The target is the ribonuclease P protein component from an unclassified member of the Acidobacteriota.

Target sequence: MPGPDAHQERSSRSQTQACQGSQATHRVKGDARYRPQDRIRTRSEYKVIYDKGQRIPSASFVLFVMRNAVGRPRLGITATRRIGGAVQRNRAKRLVREIFRRHKADIDSVDIVVNARAALPGAVYARLEAEFLSRLRQFRRKTP

Starting binder sequence: RRRRPAFDDAYIYFDDGASYNEREARTDPILRRIFLITLRILFEDADDDERRRILDDFRRLLA

Predicted complex (target, then binder):
Amino acid sequence: MPGPDAHQERSSRSQTQACQGSQATHRVKGDARYRPQDRIRTRSEYKVIYDKGQRIPSASFVLFVMRNAVGRPRLGITATRRIGGAVQRNRAKRLVREIFRRHKADIDSVDIVVNARAALPGAVYARLEAEFLSRLRQFRRKTP
Amino acid sequence: RRRRPAFDDAYIYFDDGASYNEREARTDPILRRIFLITLRILFEDADDDERRRILDDFRRLLA
Repeated sequence: MPGPDAHQERSSRSQTQACQGSQATHRVKGDARYRPQDRIRTRSEYKVIYDKGQRIPSASFVLFVMRNAVGRPRLGITATRRIGGAVQRNRAKRLVREIFRRHKADIDSVDIVVNARAALPGAVYARLEAEFLSRLRQFRRKTP
Repeated sequence: RRRRPAFDDAYIYFDDGASYNEREARTDPILRRIFLITLRILFEDADDDERRRILDDFRRLLA
């Protein structure tokens, strides 16, 4: 089991998406944990993201993504009984949190709600990671 | 006597451990919106029998 405190530094910022407003924060390298402030916390916040966020469907999940004013990326995860019992729901949360922790230094200030689909708990981590990053990039492709 | 058909599948679990069901969604407009979006996702994943059950429960929710 990988530790929650993996030492991860931002590599060079060659992954910059110029049209995303590139307020990178340098503090995330030593702060790669999944912390309470990294979570979307209230039902009202979830509703706003669901109402106004961009819906990005995928095989393992559906993302709803919305720019925030908090200055950092935040994560919310929802699941239903459709994906399985508590073991499957906990596995889904662990997988998504790990991907978020590893990449949060490179994610702009967006709120991301991950709605787990049935395939998520059984997904291979590397495929899920690529899937998440690819879909999240779709949010930034839109130009006015 | 108690009925928990397709809405049991829409029982929503949040990252912090909180959970909500369709009865709570009927009395709270915020939860109702979240619940309807969750039903859409379930509907997309469901087979024809489950879709029919979801639609029946959806009509009850909108009452």

All structures and outcomes below are computed by a model, and none has been tested experimentally.

The first mutant of the binder is D15→L/D16→M/I37→L. Binder D15 hydrogen-bonds to target Y34 and R97 and pairs backbones with I77, D16 grazes target R39 and R41, and I37 rests on target Y50 and F64. The combination is predicted to weaken binding greatly, so the starting design remains the reference. The model finds no reliable placement for it. Losing acidic groups beside a basic surface may contribute, but the mutations cannot be separated.

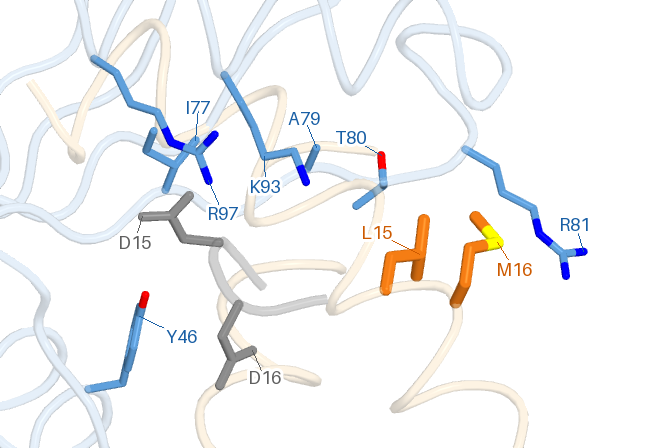
D15→L/D16→M laid onto the earlier pose near target I77, K93 and R97, with old side chains gray, new ones orange and target residues blue. In every panel, a dashed line is a polar contact in that particular model; the description keeps to bonds found in a majority of the models.

L31→F enlarges a binder helix residue that lies against target R43. It comes out behind in the prediction and is dropped. The binding mode becomes uncertain, perhaps because a rigid ring fits poorly in the leucine's space.

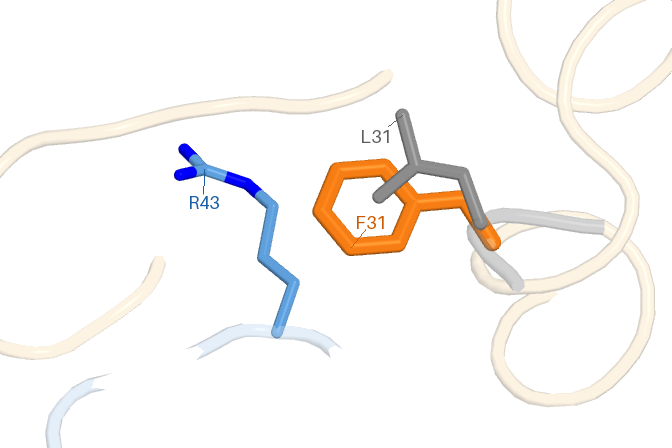
L31→F beside target R43.

I37→V shortens the binder side chain resting on target Y50 and F64. This is predicted to strengthen binding, and the mutant becomes the reference. Valine keeps both aromatic partners, suggesting that a smaller branched group fits this patch more comfortably.

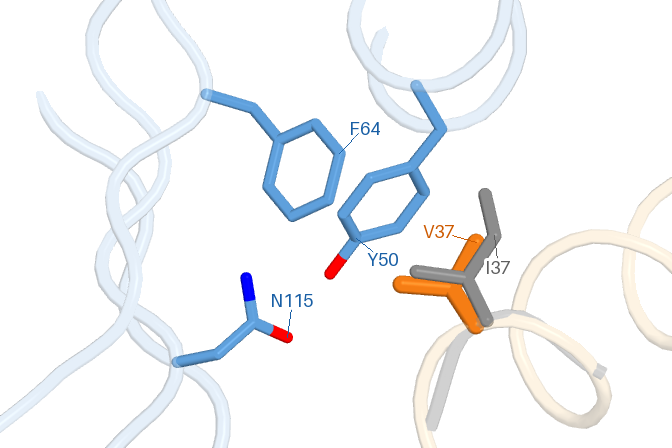
I37→V with target Y50, F64 and N115.

In Y13→H/D16→K/L42→A, the original Y13 pairs backbones with target A79, hydrogen-bonds to R81 and also touches T80 and R89. Binder D16 forms a salt bridge with target R43 in this reference, and L42 meets target R82. The mutant scores above the reference and replaces it. H13 keeps the pairing and hydrogen-bonds to target R89, K16 lies against target R39 and R97, and A42 still reaches R82. Binder Y11 gains backbone pairing with target R81, so a better-seated strand may explain the shared gain.

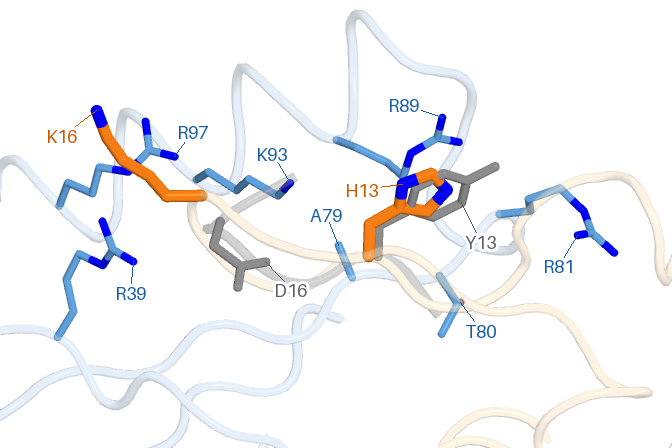
Y13→H/D16→K with target R39, A79, R81, R89 and R97.

Y11→I/H13→E/I30→V alters the binder's contacts with target T80 to R82 (from Y11), A79 and R89 (from H13), and R43, S44 and K47 (from I30). By the model, it is less likely to bind, and it is set aside. E13 forms salt bridges with target R89 and K93, but I11 loses the pairing with R81 and V30 no longer reaches S44. The new charge pairs apparently fail to offset a looser strand.

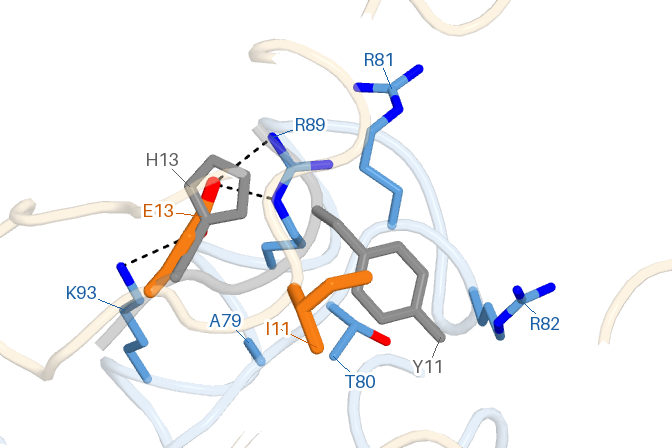
H13→E/Y11→I with target T80, R81, R89 and K93.

Y11→I/K16→D/I30→V repeats two of those mutations, keeps H13 and replaces the lysine lying on target R39 and R97. This set is computed to be favorable and becomes the reference. I11 now holds the pairing with target R81, and D16 regains its salt bridge to R43. The contrast with the previous mutant points to H13, D16 or both, without showing whether I11 and V30 help.

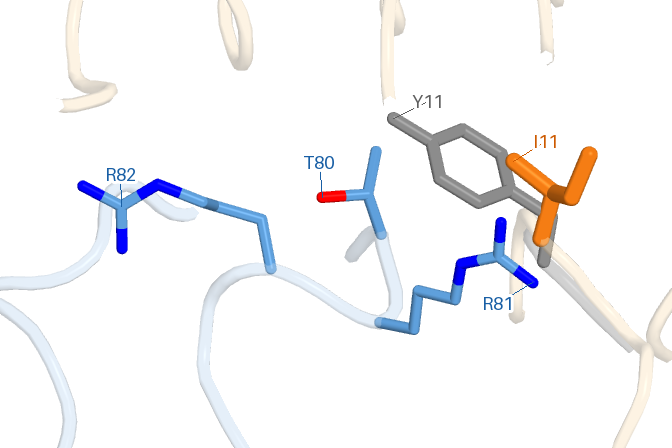
Y11→I with target T80, R81 and R82.

F14→L/A18→G/Y20→M changes binder F14, which nestles against target R43, Y46 and T78, and two residues that only brush R43. It scores far below the reference and is discarded. L14 retains only Y46 of those partners, G18 makes no lasting contact, and M20 leans on R43. Removing two rings and adding a flexible glycine may destabilize the binder's paired strands.

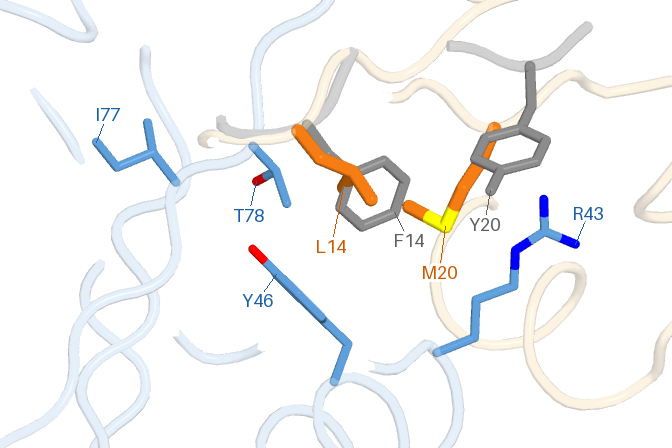
F14→L/Y20→M with target R43, Y46 and T78.

R3→L changes a binder loop residue that has no persistent contact with the target. The mutation is computed to be unfavorable, and the reference stands. L3 also stays clear of the target. Binder I11 loses its pairing with target R81, but no direct contact explains why.

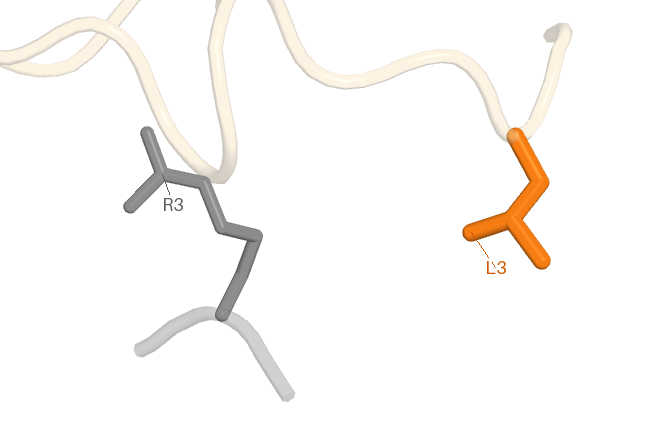
R3→L, with the old binder laid onto the new pose and no target residue close enough to draw.

H13→E/E24→D replaces the histidine bonded to target R89 and a binder residue away from the interface. The pair comes out behind in the prediction and is not kept. E13 makes a salt bridge with R89, while binder D45 loses its hydrogen bond to the backbone of target A118. Complementary charge alone seems insufficient at position 13.

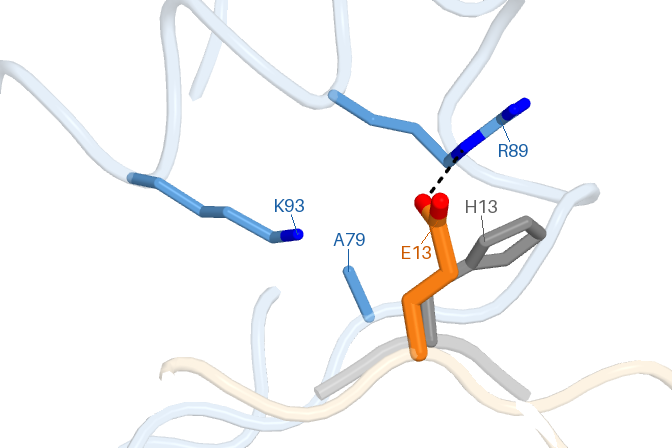
H13→E with target A79, R89 and K93.

H13→D/A42→L changes the same histidine and an alanine that lightly touches target T80 and R82. The model finds this mutant much less likely to bind, and it is dropped. D13 forms salt bridges with target R89 and K93 and L42 presses on T80 and R82, while binder D45 again loses target A118. The acid, the added bulk or both may shift the binder unfavorably.

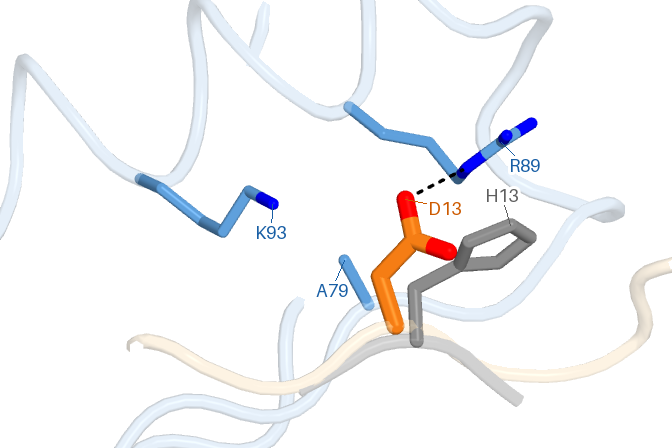
H13→D with target A79, R89 and K93.

R3→L/D48→A removes two binder charges, neither in lasting contact with the target. It scores below the reference, which is retained. The new residues make no stable contacts either, so any effect is presumably indirect.

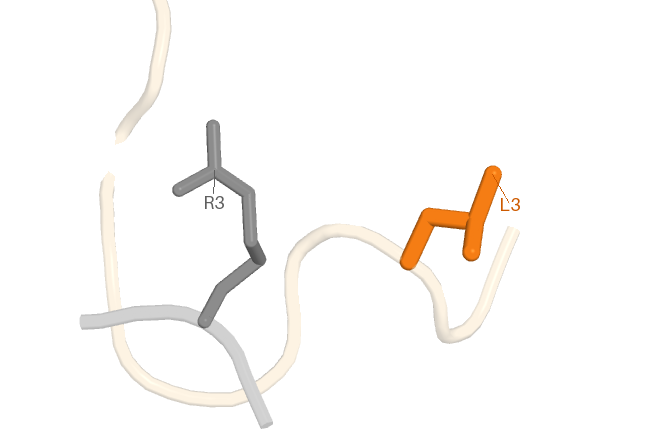
R3→L, with the old binder laid onto the new pose and no target residue within drawing range.

R23→E reverses a charge on a binder helix, away from the interface. It is predicted to weaken binding and is not adopted. E23 finds no partner, and binder I11 loses its pairing with target R81. Extra negative charge is evidently no guarantee of a gain against this basic target.

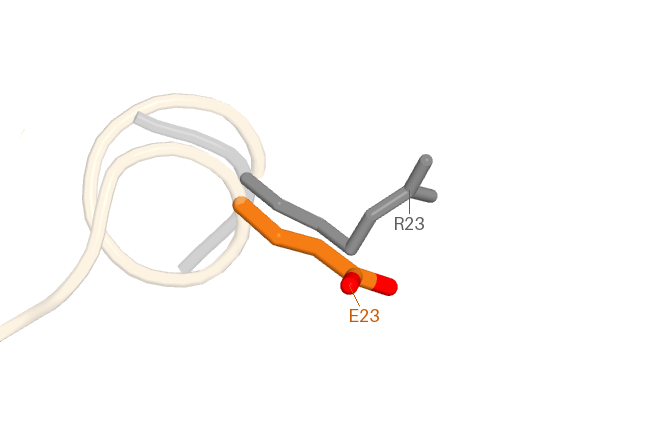
R23→E, with no target residue near enough to show.

Y20→D replaces a binder tyrosine that only skims target R43. It comes out far behind in the prediction and is discarded. D20 forms a salt bridge with R43, yet binder I11 and D57 both lose their bonds to target R81. The tyrosine probably supports the binder's own fold, a role that aspartate, a poor strand former, would fill badly.

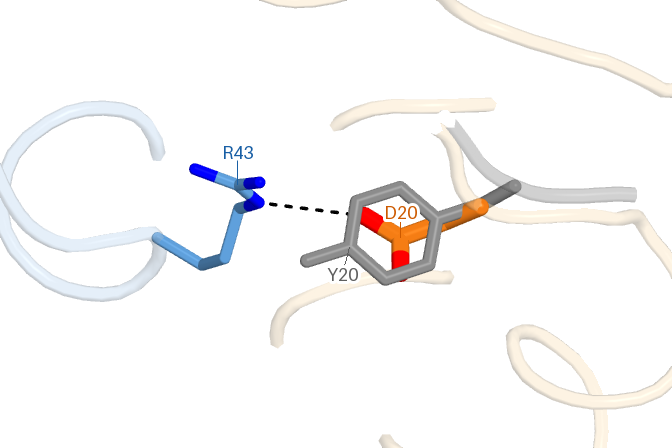
Y20→D beside target R43.

R3→L/H13→E/R23→E combines two mutations away from the interface with replacement of the histidine at target R89. The result is computed to be unfavorable, leaving the reference in place. E13 bridges to target R89 and K93, but binder F14 and D16 lose hold of target R43, which may outweigh the new salt bridges.

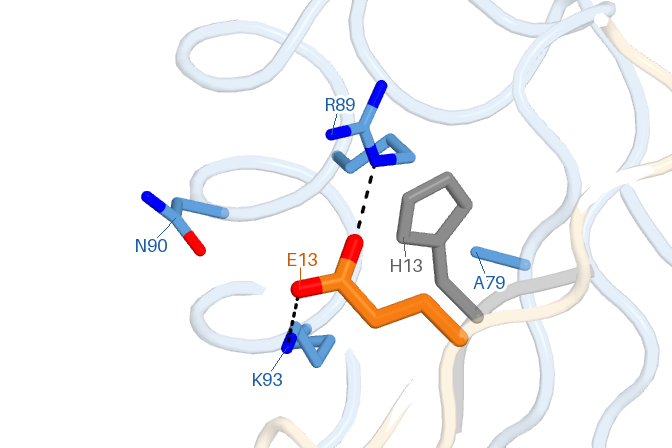
H13→E with target A79, R89, N90 and K93.

In I12→L/Y20→A/R33→N, the original I12 grazes target A79 and T80, Y20 skims R43, and R33 lies on target K47 and forms a salt bridge with D51. The mutant is predicted to weaken binding sharply and is dropped. L12 remains peripheral, A20 loses contact, and N33 keeps K47 but not D51. The lost salt bridge and the missing tyrosine are both plausible causes.

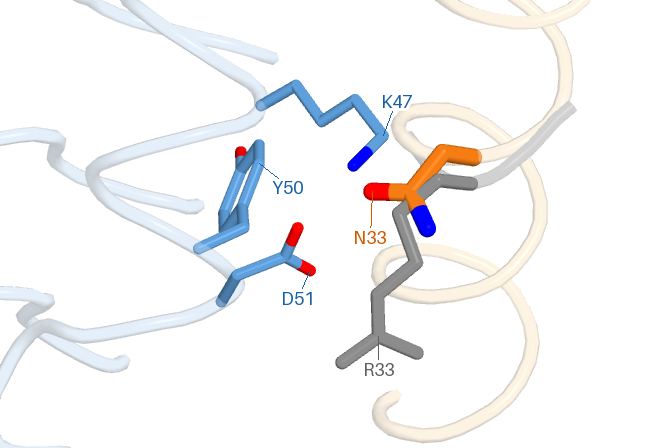
R33→N with target K47, Y50 and D51.

D9→R/I41→V/A42→L changes binder residues that brush target R81 (D9), rest on V62, F64 and N115 (I41), and lightly touch T80 and R82 (A42). It is less likely to bind, by the model, and is not kept. R9 has no stable partner, V41 falls short of target F64, and L42 presses on T80 and R82. Charge repulsion or altered helix packing could be responsible.

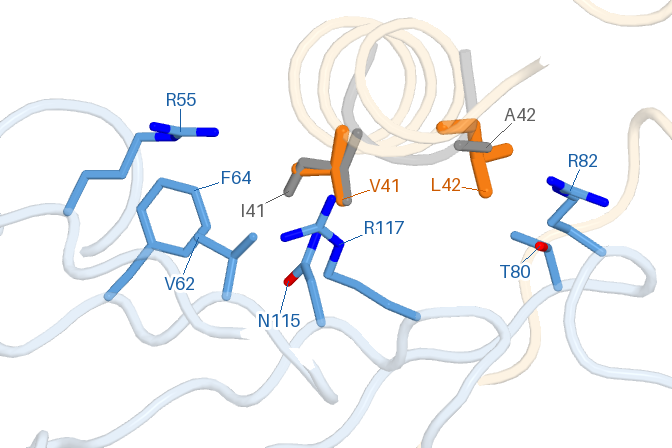
I41→V/A42→L with target V62, F64, T80, R82 and N115.

R3→L/I12→V pairs the loop mutation, away from the target, with a shorter residue where I12 grazes target A79 and T80. It comes out ahead in the prediction and becomes the reference. The contacts are essentially unchanged and do not explain the gain. Since R3→L alone scores below the same reference, V12 appears to make the difference, at least alongside L3, possibly by suiting the binder's strand.

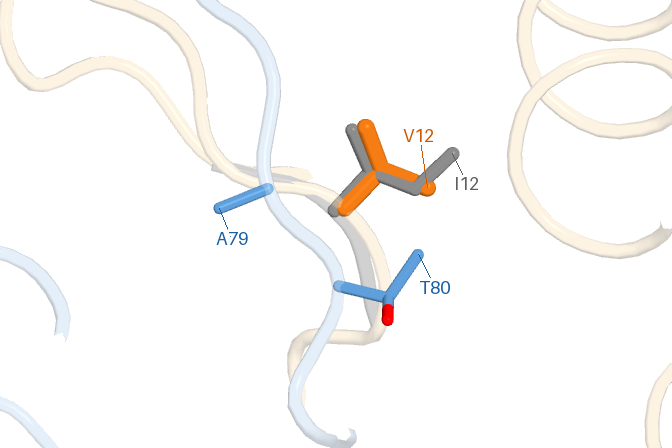
I12→V with target A79 and T80.

This mutant is the best design overall. It carries R3→L/Y11→I/I12→V/Y13→H/I30→V/I37→V/L42→A, has a confidently modelled interface and is predicted to bind far better than the starting design.

Final binder sequence: RRLRPAFDDAIVHFDDGASYNEREARTDPVLRRIFLVTLRIAFEDADDDERRRILDDFRRLLA

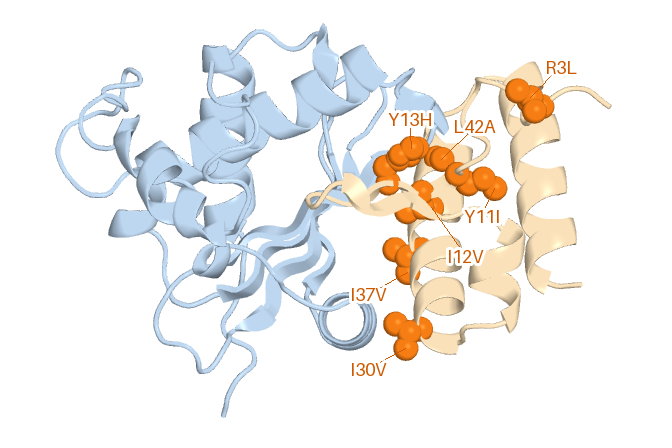
The final complex, with the target pale blue, the binder pale orange and side chains that differ from the start as orange spheres.

The predictions favor a binder whose residues 11, 13 and 15 pair backbones with target R81, A79 and I77. The best side chains seen here are histidine at 13 for target R89, phenylalanine at 14 against target Y46 and T78, and aspartates at 15 and 16 for target R97 and R43. Valine at 12 and tyrosine at 20 are favored despite modest contact.

Along the binder helix, the model prefers aliphatic residues of moderate size: V30, L31 and I34 around target R43, V37 on target Y50 and F64, and I41 on target V62, with a small A42 beside them. Binder R33, E44, D45, E50 and D57 add salt bridges to target D51, R55, R117, R82 and R81, respectively, though their individual value is untested.

The predictions argue against phenylalanine at 31 and aspartate at 20. Acids at 13, other replacements of Y20 and a return to leucine at 42 also accompany losses, although only in combinations. Even on this arginine-rich surface, the model favors preserving strand pairing and close fit over adding salt bridges.